Designing a nanobody against ribosomal protein L22e

This site on ribosomal protein L22e from Basidiomycota poses a mixed chemical problem. Aromatic rings and valines lie among acidic and polar side chains, mostly on loops, so a binder must cover greasy surface without stranding charges away from water.

Target sequence: MVRSSPPTHVPLASPKITSSKTAPAHKFYVDASVPVNDSVFDLAAFEKFLHDRIKVDGKPGQLGDVVSVQKEGAKIVLTSSIPFSKRYLKYLTKKHLKKNSFENFLRVVATSKDTYSLKYFKVDQDEAEDEELA

Starting nanobody (VHH) sequence: QVQLVESGGGLVQAGGSLRLSCAASGRTKRIFSIAWFRRAPGKEREFVAAINFPNGKTYYTDSVKGRFTISRDHAKNTVSLQMNSLRPEDTAVYYCAAGFTPRLEDASYESWGQGTRVTVSA

Folding the sequences together gives this model.
């Protein structure tokens, strides 16, 4: 049976103009699964810290529609439609670790082009490497 | 490297007390926990007690709860195990170990002392 799709469809009331922000310009992850699974890291507190400290137009805590910080399992998912560097995310993550007295126990490691992971230090981990991560 | 040296072992009668010490040296900044393990003759090394450095939380195997107390002296970079109400079954070589994670199993501890012998006579 041939079904015609006649051009005579009367459009319903125009849908709301929803701009499809189809892809954010940047998407980054902080994978905290290791310390979260060991029950020594509070992911919700970290999510709130990022929300409160990320600056947009020089103003912290005012993310609007341009930056989103969400939890996905034991990861933080950050999306941004404005310029946002992966290194800025590392800086904030290390700042949170320092504030919570974890700077000597957890390191922030780039595990892919879009992901940092929280890892414990190894026995012979050099303190000089920690300074470069700041 | 982390170096650990135990002391305080010896011979004691049942019901008595001993205090073991574990002195840590070297690259101690990253130590997440220090634990005590023990090995009795003919048995595998077993967990006894641990203290986490970031939060001070302590852990004990069931057979020593209420009798043993683990504590840390930040100034002397030592961890102690006060062992009270000792029983013959507490006879073992006691080892301190340093770990870099919160995990408590034997395989998670990367640095070990040489051990100190505790003998509890009836």
């Amino acid at each position: 049976m041939v079904r015609s799709s006649p051009p005579t469809h009367v459009p319903l009331a125009s849908p709301k103009i929803t701009s499809s922000k189809t892809a954010p310009a940047h998407k980054f992850y902080v994978d905290a699964s290791v310390p979260v699974n060991d029950s020594v890291f509070d992911l919700a507190a970290f999510e709130k810290f990022l929300h409160d400290r990320i600056k947009v137009d020089g103003k912290p805590g005012q993310l609007g529609d341009v930056v989103s910080v969400q939890k996905e399992g034991a990861k933080i998912v950050l999306t941004s439609s404005i310029p946002f560097s992966k290194r800025y995310l590392k800086y904030l993550t290390k700042k949170h670790l320092k504030k919570n007295s974890f700077e000597n126990f957890l390191r922030v490691v780039a595990t892919s082009k879009d992901t940092y992971s929280l890892k414990y230090f190894k026995v012979d981990q050099d303190e000089a490497e920690d300074e470069e991560l700041a | 490297q982390v170096q650990l040296v135990e002391s305080g072992g010896g011979l004691v009668q049942a019901g008595g007390s001993l205090r073991l010490s574990c002195a840590a040296s070297g690259r101690t900044k990253r130590i997440f926990s220090i634990a005590w393990f023990r090995r009795a003759p003919g048995k595998e090394r077993e967990f006894v007690a641990a203290i986490n450095f970031p939060n001070g939380k302590t852990y004990y195997t069931d057979s020593v709860k209420g009798r043993f107390t683990i504590s840390r002296d930040h100034a002397k970079n030592t961890v102690s195990l006060q062992m009270n109400s000792l029983r013959p079954e507490d006879t073992a070589v006691y080892y301190c170990a340093a770990g870099f994670t919160p995990r408590l199993e034997d395989a998670s501890y990367e640095s070990w002392g040489q051990g100190t012998r505790v003998t509890v006579s009836a």

Residues are numbered sequentially along each chain, not by an antibody scheme. Every swap is in the binder, whose binding loops are CDR1, CDR2 and CDR3, and each trial is compared with the baseline, the best design so far. However plausible, the structures and binding effects are all computed predictions, not measurements.

1. Problem: Phe100Met replaces a CDR3 ring that rests against target Val123. Does it raise, lower or preserve predicted binding? Solution: It raises it, and the swap joins the baseline. Met100 also meets target Val123; its flexible chain may fit more comfortably, though the contacts alone do not explain the gain.

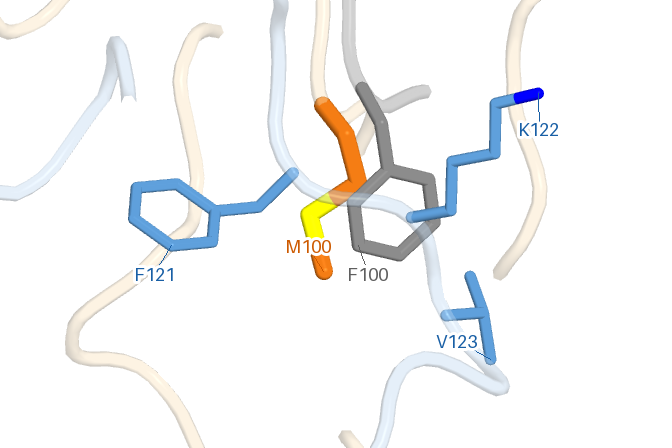
Phe100Met beside target Phe121, Lys122 and Val123, with the old side chain gray, the new one orange and target residues blue. Here and below, any dashes link polar atoms that lie close in one sampled model; the text goes by what most predictions agree on, which may be fewer bonds.

2. Problem: In CDR1, Lys29 lies against target Asn104. Does Lys29Leu damage the interface? Solution: Yes, predicted binding suffers greatly, and the baseline stays. No reliable bound arrangement emerges. Lys29 pairs with target Glu127 in the starting design, so its positive charge may suit this acidic stretch.

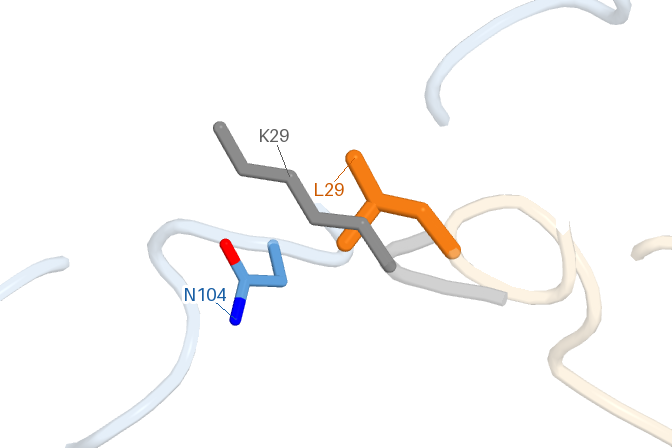
Lys29Leu beside target Asn104.

3. Problem: Arg30 in CDR1 touches target Phe121 and forms salt bridges with target Glu127 and Asp130. Is binding better with Arg30Tyr? Solution: No, it is predicted to be far worse, and Arg30 stays. Tyrosine meets target Asn104, Phe121 and Glu127 and hydrogen-bonds to Asp130, but these neutral contacts apparently cannot replace charge pairing.

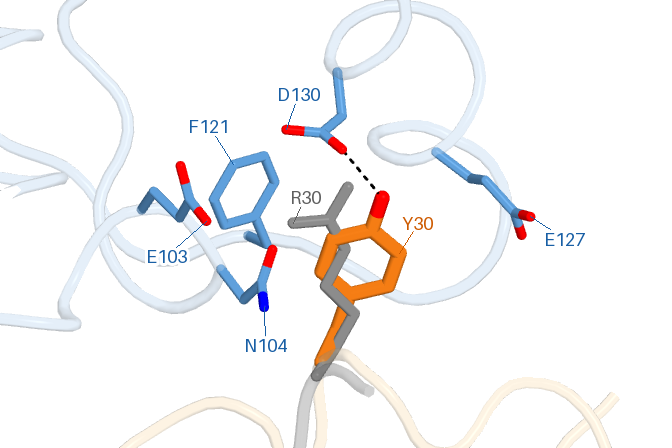
Arg30Tyr among target Asn104, Phe121, Glu127 and Asp130.

4. Problem: Met100 and Glu110 in CDR3 both contact target Val123. Does Met100Tyr + Glu110Asp raise, lower or preserve binding? Solution: It raises predicted binding, and both swaps enter the baseline. Each new residue still touches target Val123. Tyrosine offers a broad face and aspartate keeps the charge on a shorter chain; either or both could help.

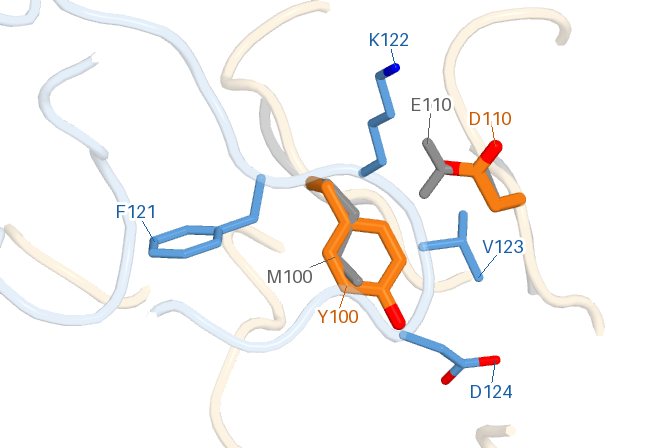
Met100Tyr + Glu110Asp near target Phe121, Lys122, Val123 and Asp124.

5. Problem: Binder Arg30 leans on target Phe121, and binder Tyr100 on target Val123. Does Arg30Leu + Tyr100Asn harm the interface? Solution: Yes, binding is expected to suffer severely, and neither swap is kept. The binder cannot be placed with confidence. Losing a positive charge and a large packing surface could both matter.

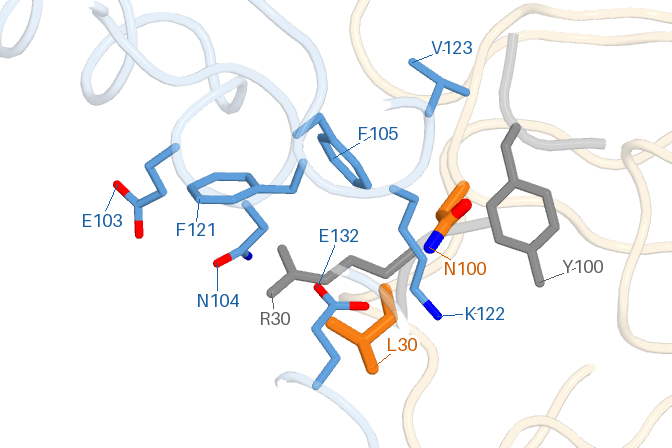
Arg30Leu + Tyr100Asn near target Asn104, Phe121 and Val123.

6. Problem: Pro54 in CDR2 sits against target Phe102 and Phe105, while Arg103 in CDR3 forms a salt bridge with target Asp38. Does Pro54Arg + Arg103Ser improve binding? Solution: No, modelled binding is far worse, so the baseline stands. Arg54 keeps both ring contacts, touches target Ser101 and hydrogen-bonds to the backbone of target Asn100. However, Ser103 has no lasting partner, and binder Phe32 loses target Val40 and Phe102. These losses probably outweigh the additions.

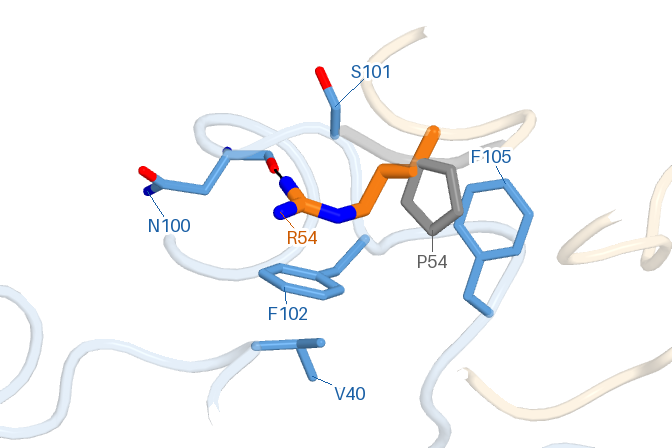
Pro54Arg beside target Asn100, Ser101, Phe102 and Phe105.

7. Problem: Pro54Leu + Arg103Ser replaces the same proline, on target Phe102 and Phe105, and the same arginine, on target Asp38. Does binding rise, fall or hold? Solution: It falls sharply in the prediction, and the pair is dropped. There is no dependable structure to inspect. Suspicion falls on Arg103Ser, shared with trial 6, but both trials also remove a rigid proline.

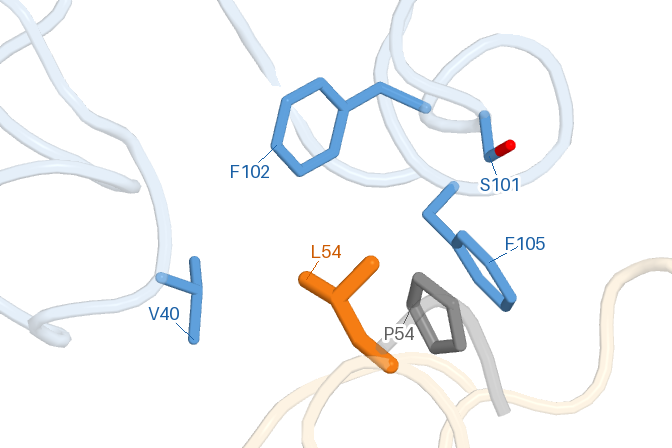
Pro54Leu near target Val40, Phe102 and Phe105.

8. Problem: Binder Arg103 pairs with target Asp38, and binder Asp110 touches target Val123. Does Arg103Ser + Asp110Lys damage the interface? Solution: Yes, predicted binding suffers heavily, leaving the baseline unchanged. The binder's placement is uncertain. Positive charge elsewhere in CDR3 seems no substitute for the salt bridge, and the lysine may do harm of its own.

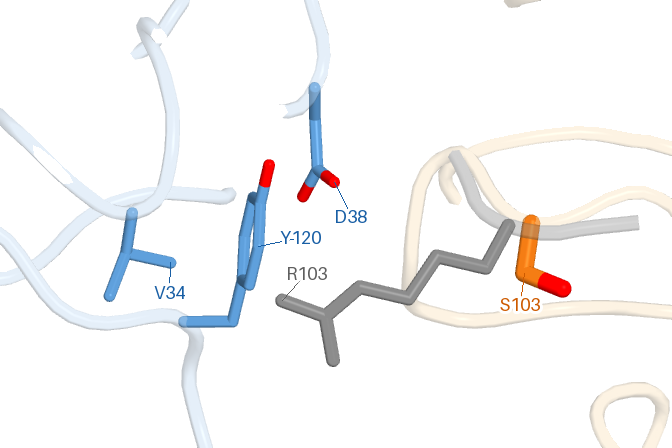
Arg103Ser near target Val34, Asp38 and Tyr120.

9. Problem: Asn52 in CDR2 makes no consistent contact with the target. Is binding better with Asn52Leu? Solution: No, it is predicted to be about the same, and Asn52 remains. Leucine only grazes target Val40, probably burying too little surface to matter.

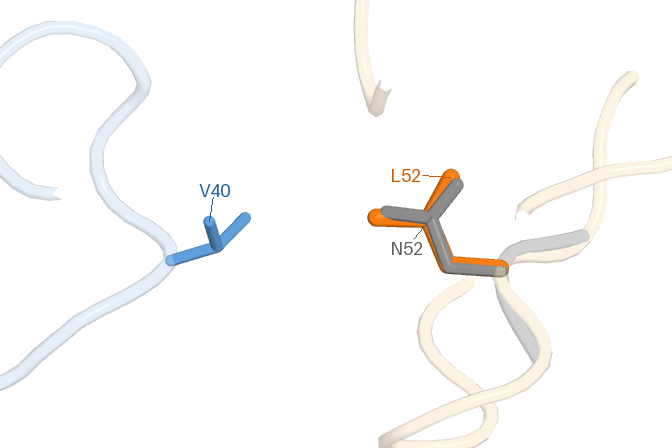
Asn52Leu near target Val40.

10. Problem: Binder Arg30 contacts target Phe121, and binder Pro54 contacts target Phe102 and Phe105. Does Arg30Asp + Pro54Leu raise, lower or preserve binding? Solution: It lowers computed binding greatly and is set aside. No trustworthy complex emerges. Aspartate may be repelled by the target's nearby acids, although its effect cannot be separated from that of the leucine.

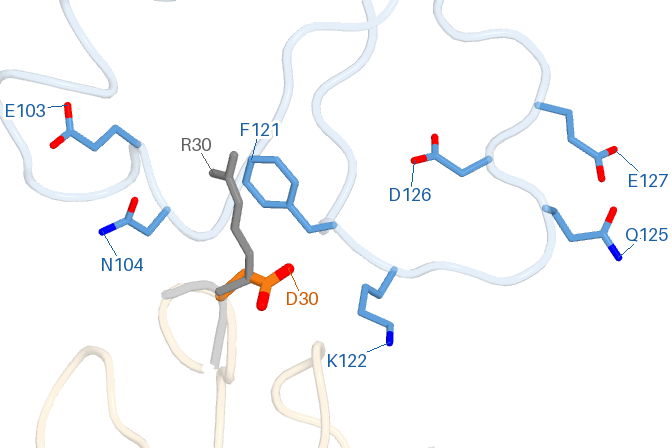
Arg30Asp near target Asn104, Phe121, Asp126 and Glu127.

11. Problem: In CDR1, Arg30 touches target Phe121, while Phe32 nestles among target Val40, Phe102, Phe105 and Tyr120. Does Arg30Gln + Phe32Met hurt the interface? Solution: Yes, a large loss is predicted, and both old residues stay. Gln30 still meets target Phe121, but Met32 loses target Phe102, and binder Phe53 leaves target Phe105. A ring probably fills this hydrophobic cluster better, and the missing charge may add to the cost.

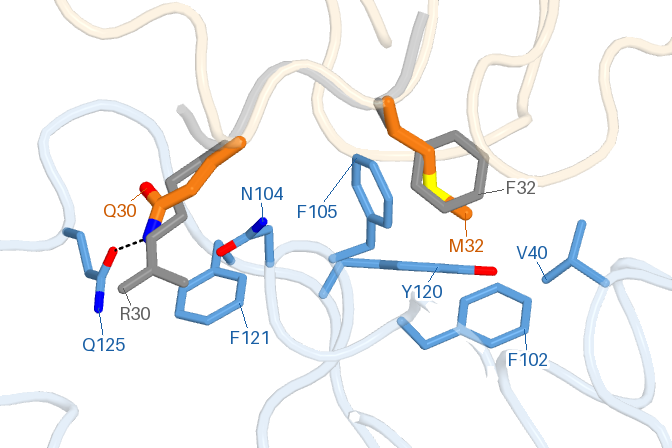
Arg30Gln + Phe32Met among target Val40, Phe102, Phe105, Tyr120 and Phe121.

12. Problem: Arg103Glu + Asp110Phe changes the CDR3 partners of target Asp38 and Val123, respectively. Does the nanobody bind better? Solution: No, far worse in the prediction, so the baseline holds. Phe110 touches target Val123 and binder Tyr100 gains target Lys122, but Glu103 has no stable contact and binder Phe32 loses target Phe102. Replacing a salt bridge with like charges is a likely cause.

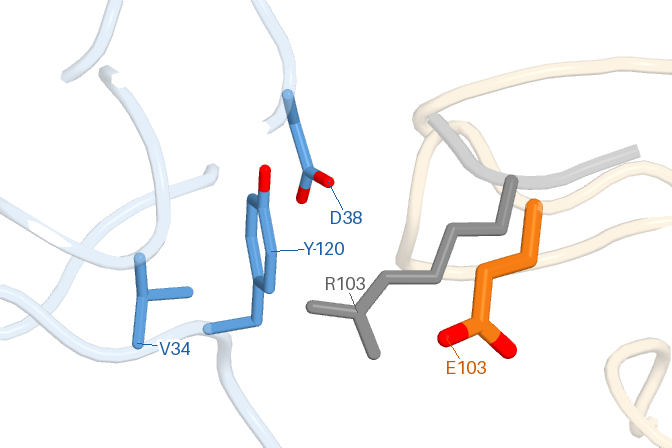
Arg103Glu near target Val34, Asp38 and Tyr120.

13. Problem: Binder Arg30 rests on target Phe121, and Phe53 in CDR2 on target Phe105. Does Arg30Leu + Phe53Val raise, lower or preserve binding? Solution: It lowers predicted binding and is not retained. Leu30 meets target Asn104 and Phe121, and Val53 still reaches target Phe105. With packing maintained, the lost charge is a plausible explanation, though it is not tested alone here.

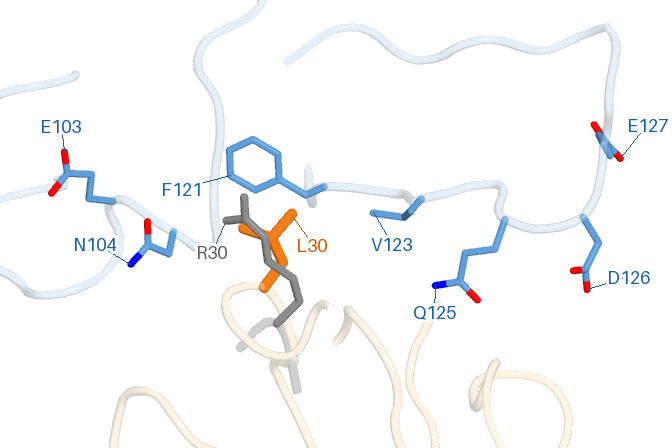
Arg30Leu near target Asn104, Phe121 and Glu127.

14. Problem: Thr101 in CDR3 lies against target Tyr120. Does Thr101Gly damage the interface? Solution: Yes, modelled binding suffers badly, and threonine stays. Glycine only brushes target Tyr120; binder Arg103 also loses its packing and salt bridge with target Asp38, and binder Phe32 loses target Phe102. This spread of effects suggests that threonine helps hold the loop in shape.

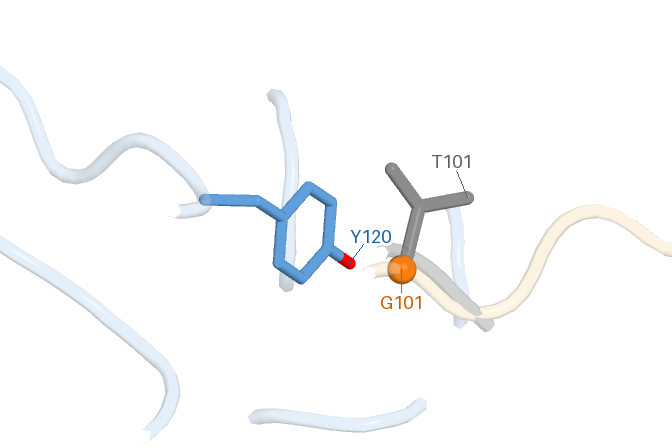
Thr101Gly beside target Tyr120.

15. Problem: Ile31 in CDR1 skims target Phe105, while Pro102 in CDR3 fits against target Asp38, Val40 and Tyr120. Is binding better with Ile31Phe + Pro102Thr? Solution: No, it is expected to be far worse, and neither swap carries forward. No convincing binding geometry appears. Threonine may loosen CDR3, or the added ring may crowd CDR1.

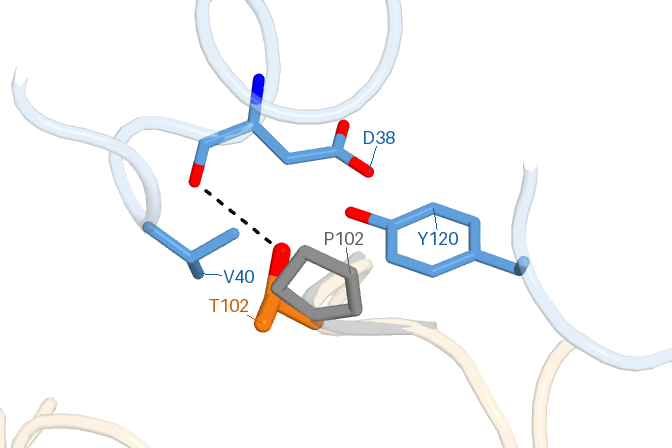
Pro102Thr among target Asp38, Val40 and Tyr120.

16. Problem: Pro102Tyr alone replaces the proline touching target Asp38, Val40 and Tyr120. Does binding rise, fall or hold? Solution: Predicted binding falls steeply, and proline stays. The complex cannot be modelled reliably. This single swap suggests that the position needs proline's compact shape, its backbone constraint or both.

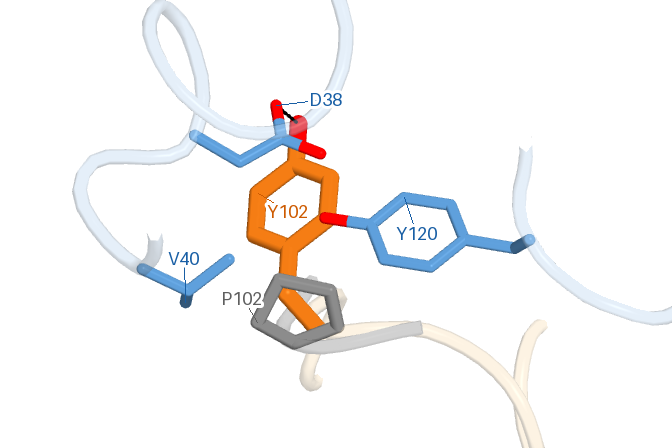
Pro102Tyr among target Asp38, Val40 and Tyr120.

17. Problem: Arg27 in CDR1 touches target Asp124 and hydrogen-bonds to its backbone, while binder Asp110 meets target Val123. Does Arg27Ala + Asp110Trp harm the interface? Solution: Yes, computed binding suffers, and the baseline is unchanged. Ala27 makes no lasting contact, and Trp110 still meets target Val123. The lost hydrogen bond may be responsible, as may the bulky replacement for aspartate.

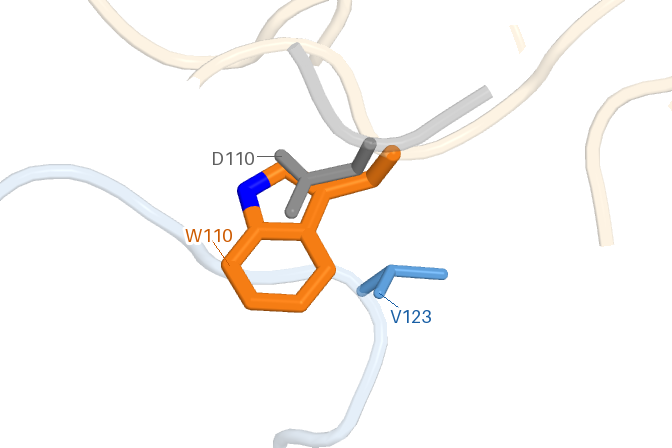
Asp110Trp beside target Val123.

18. Problem: Binder Ile31 lightly touches target Phe105, and binder Phe53 lies against the same ring. Is binding better with Ile31Val + Phe53Ala? Solution: Yes, it is predicted to be better, and both swaps join the baseline. Val31 keeps the glancing contact, and Ala53 still sits against target Phe105. Smaller side chains may ease crowding, but the contacts do not establish why, and neither swap can take sole credit.

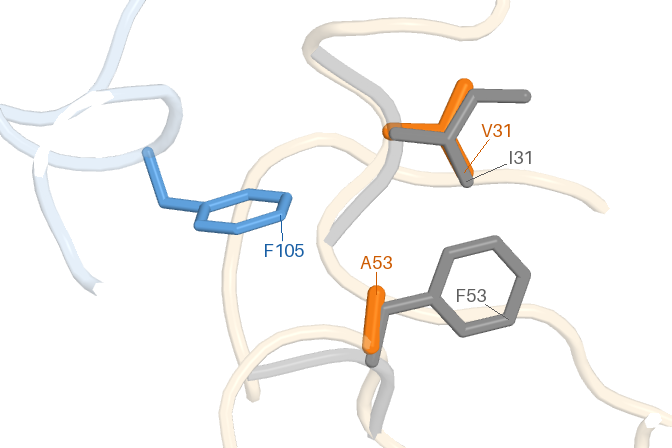
Ile31Val + Phe53Ala beside target Phe105.

The best design overall comes from trial 18. It carries Ile31Val + Phe53Ala + Phe100Tyr + Glu110Asp relative to the start and is predicted to bind far better, with a confidently modelled interface.

Final sequence: QVQLVESGGGLVQAGGSLRLSCAASGRTKRVFSIAWFRRAPGKEREFVAAINAPNGKTYYTDSVKGRFTISRDHAKNTVSLQMNSLRPEDTAVYYCAAGYTPRLEDASYDSWGQGTRVTVSA

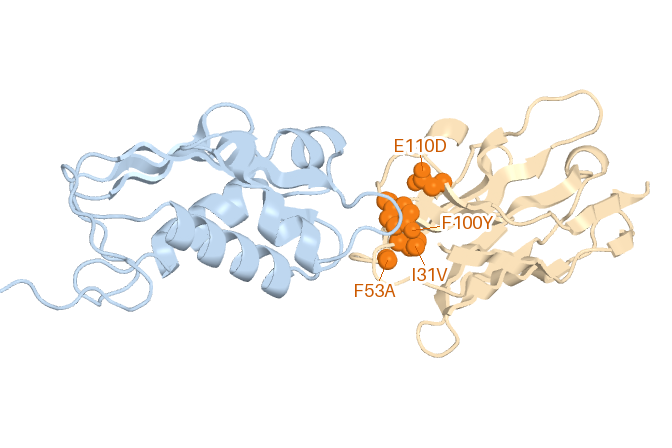
The whole final complex, with the target pale blue, the binder pale orange and side chains that differ from the start as orange spheres.

The predictions favor a binder with a closely fitted hydrophobic center. An aromatic Phe32 sits among target Val40, Phe102, Phe105 and Tyr120, flanked by compact Pro54, Thr101 and Pro102. Small nonpolar residues at binder positions 31 and 53 are favored as a pair beside target Phe105, as are Tyr100 and Asp110 beside target Val123.

Around that center, the predictions favor positive side chains: Arg103 for target Asp38, Arg30 for target Glu127, Lys29 beside target Asn104, and perhaps Arg27 at the backbone of target Asp124. Single swaps support binder Lys29, Arg30, Thr101 and Pro102 most directly, while the other preferences rest on paired swaps. For predicted binding, the things to avoid are neutralizing or reversing those positive charges, giving up the ring at position 32, and putting glycine at 101 or a bulky side chain at 102.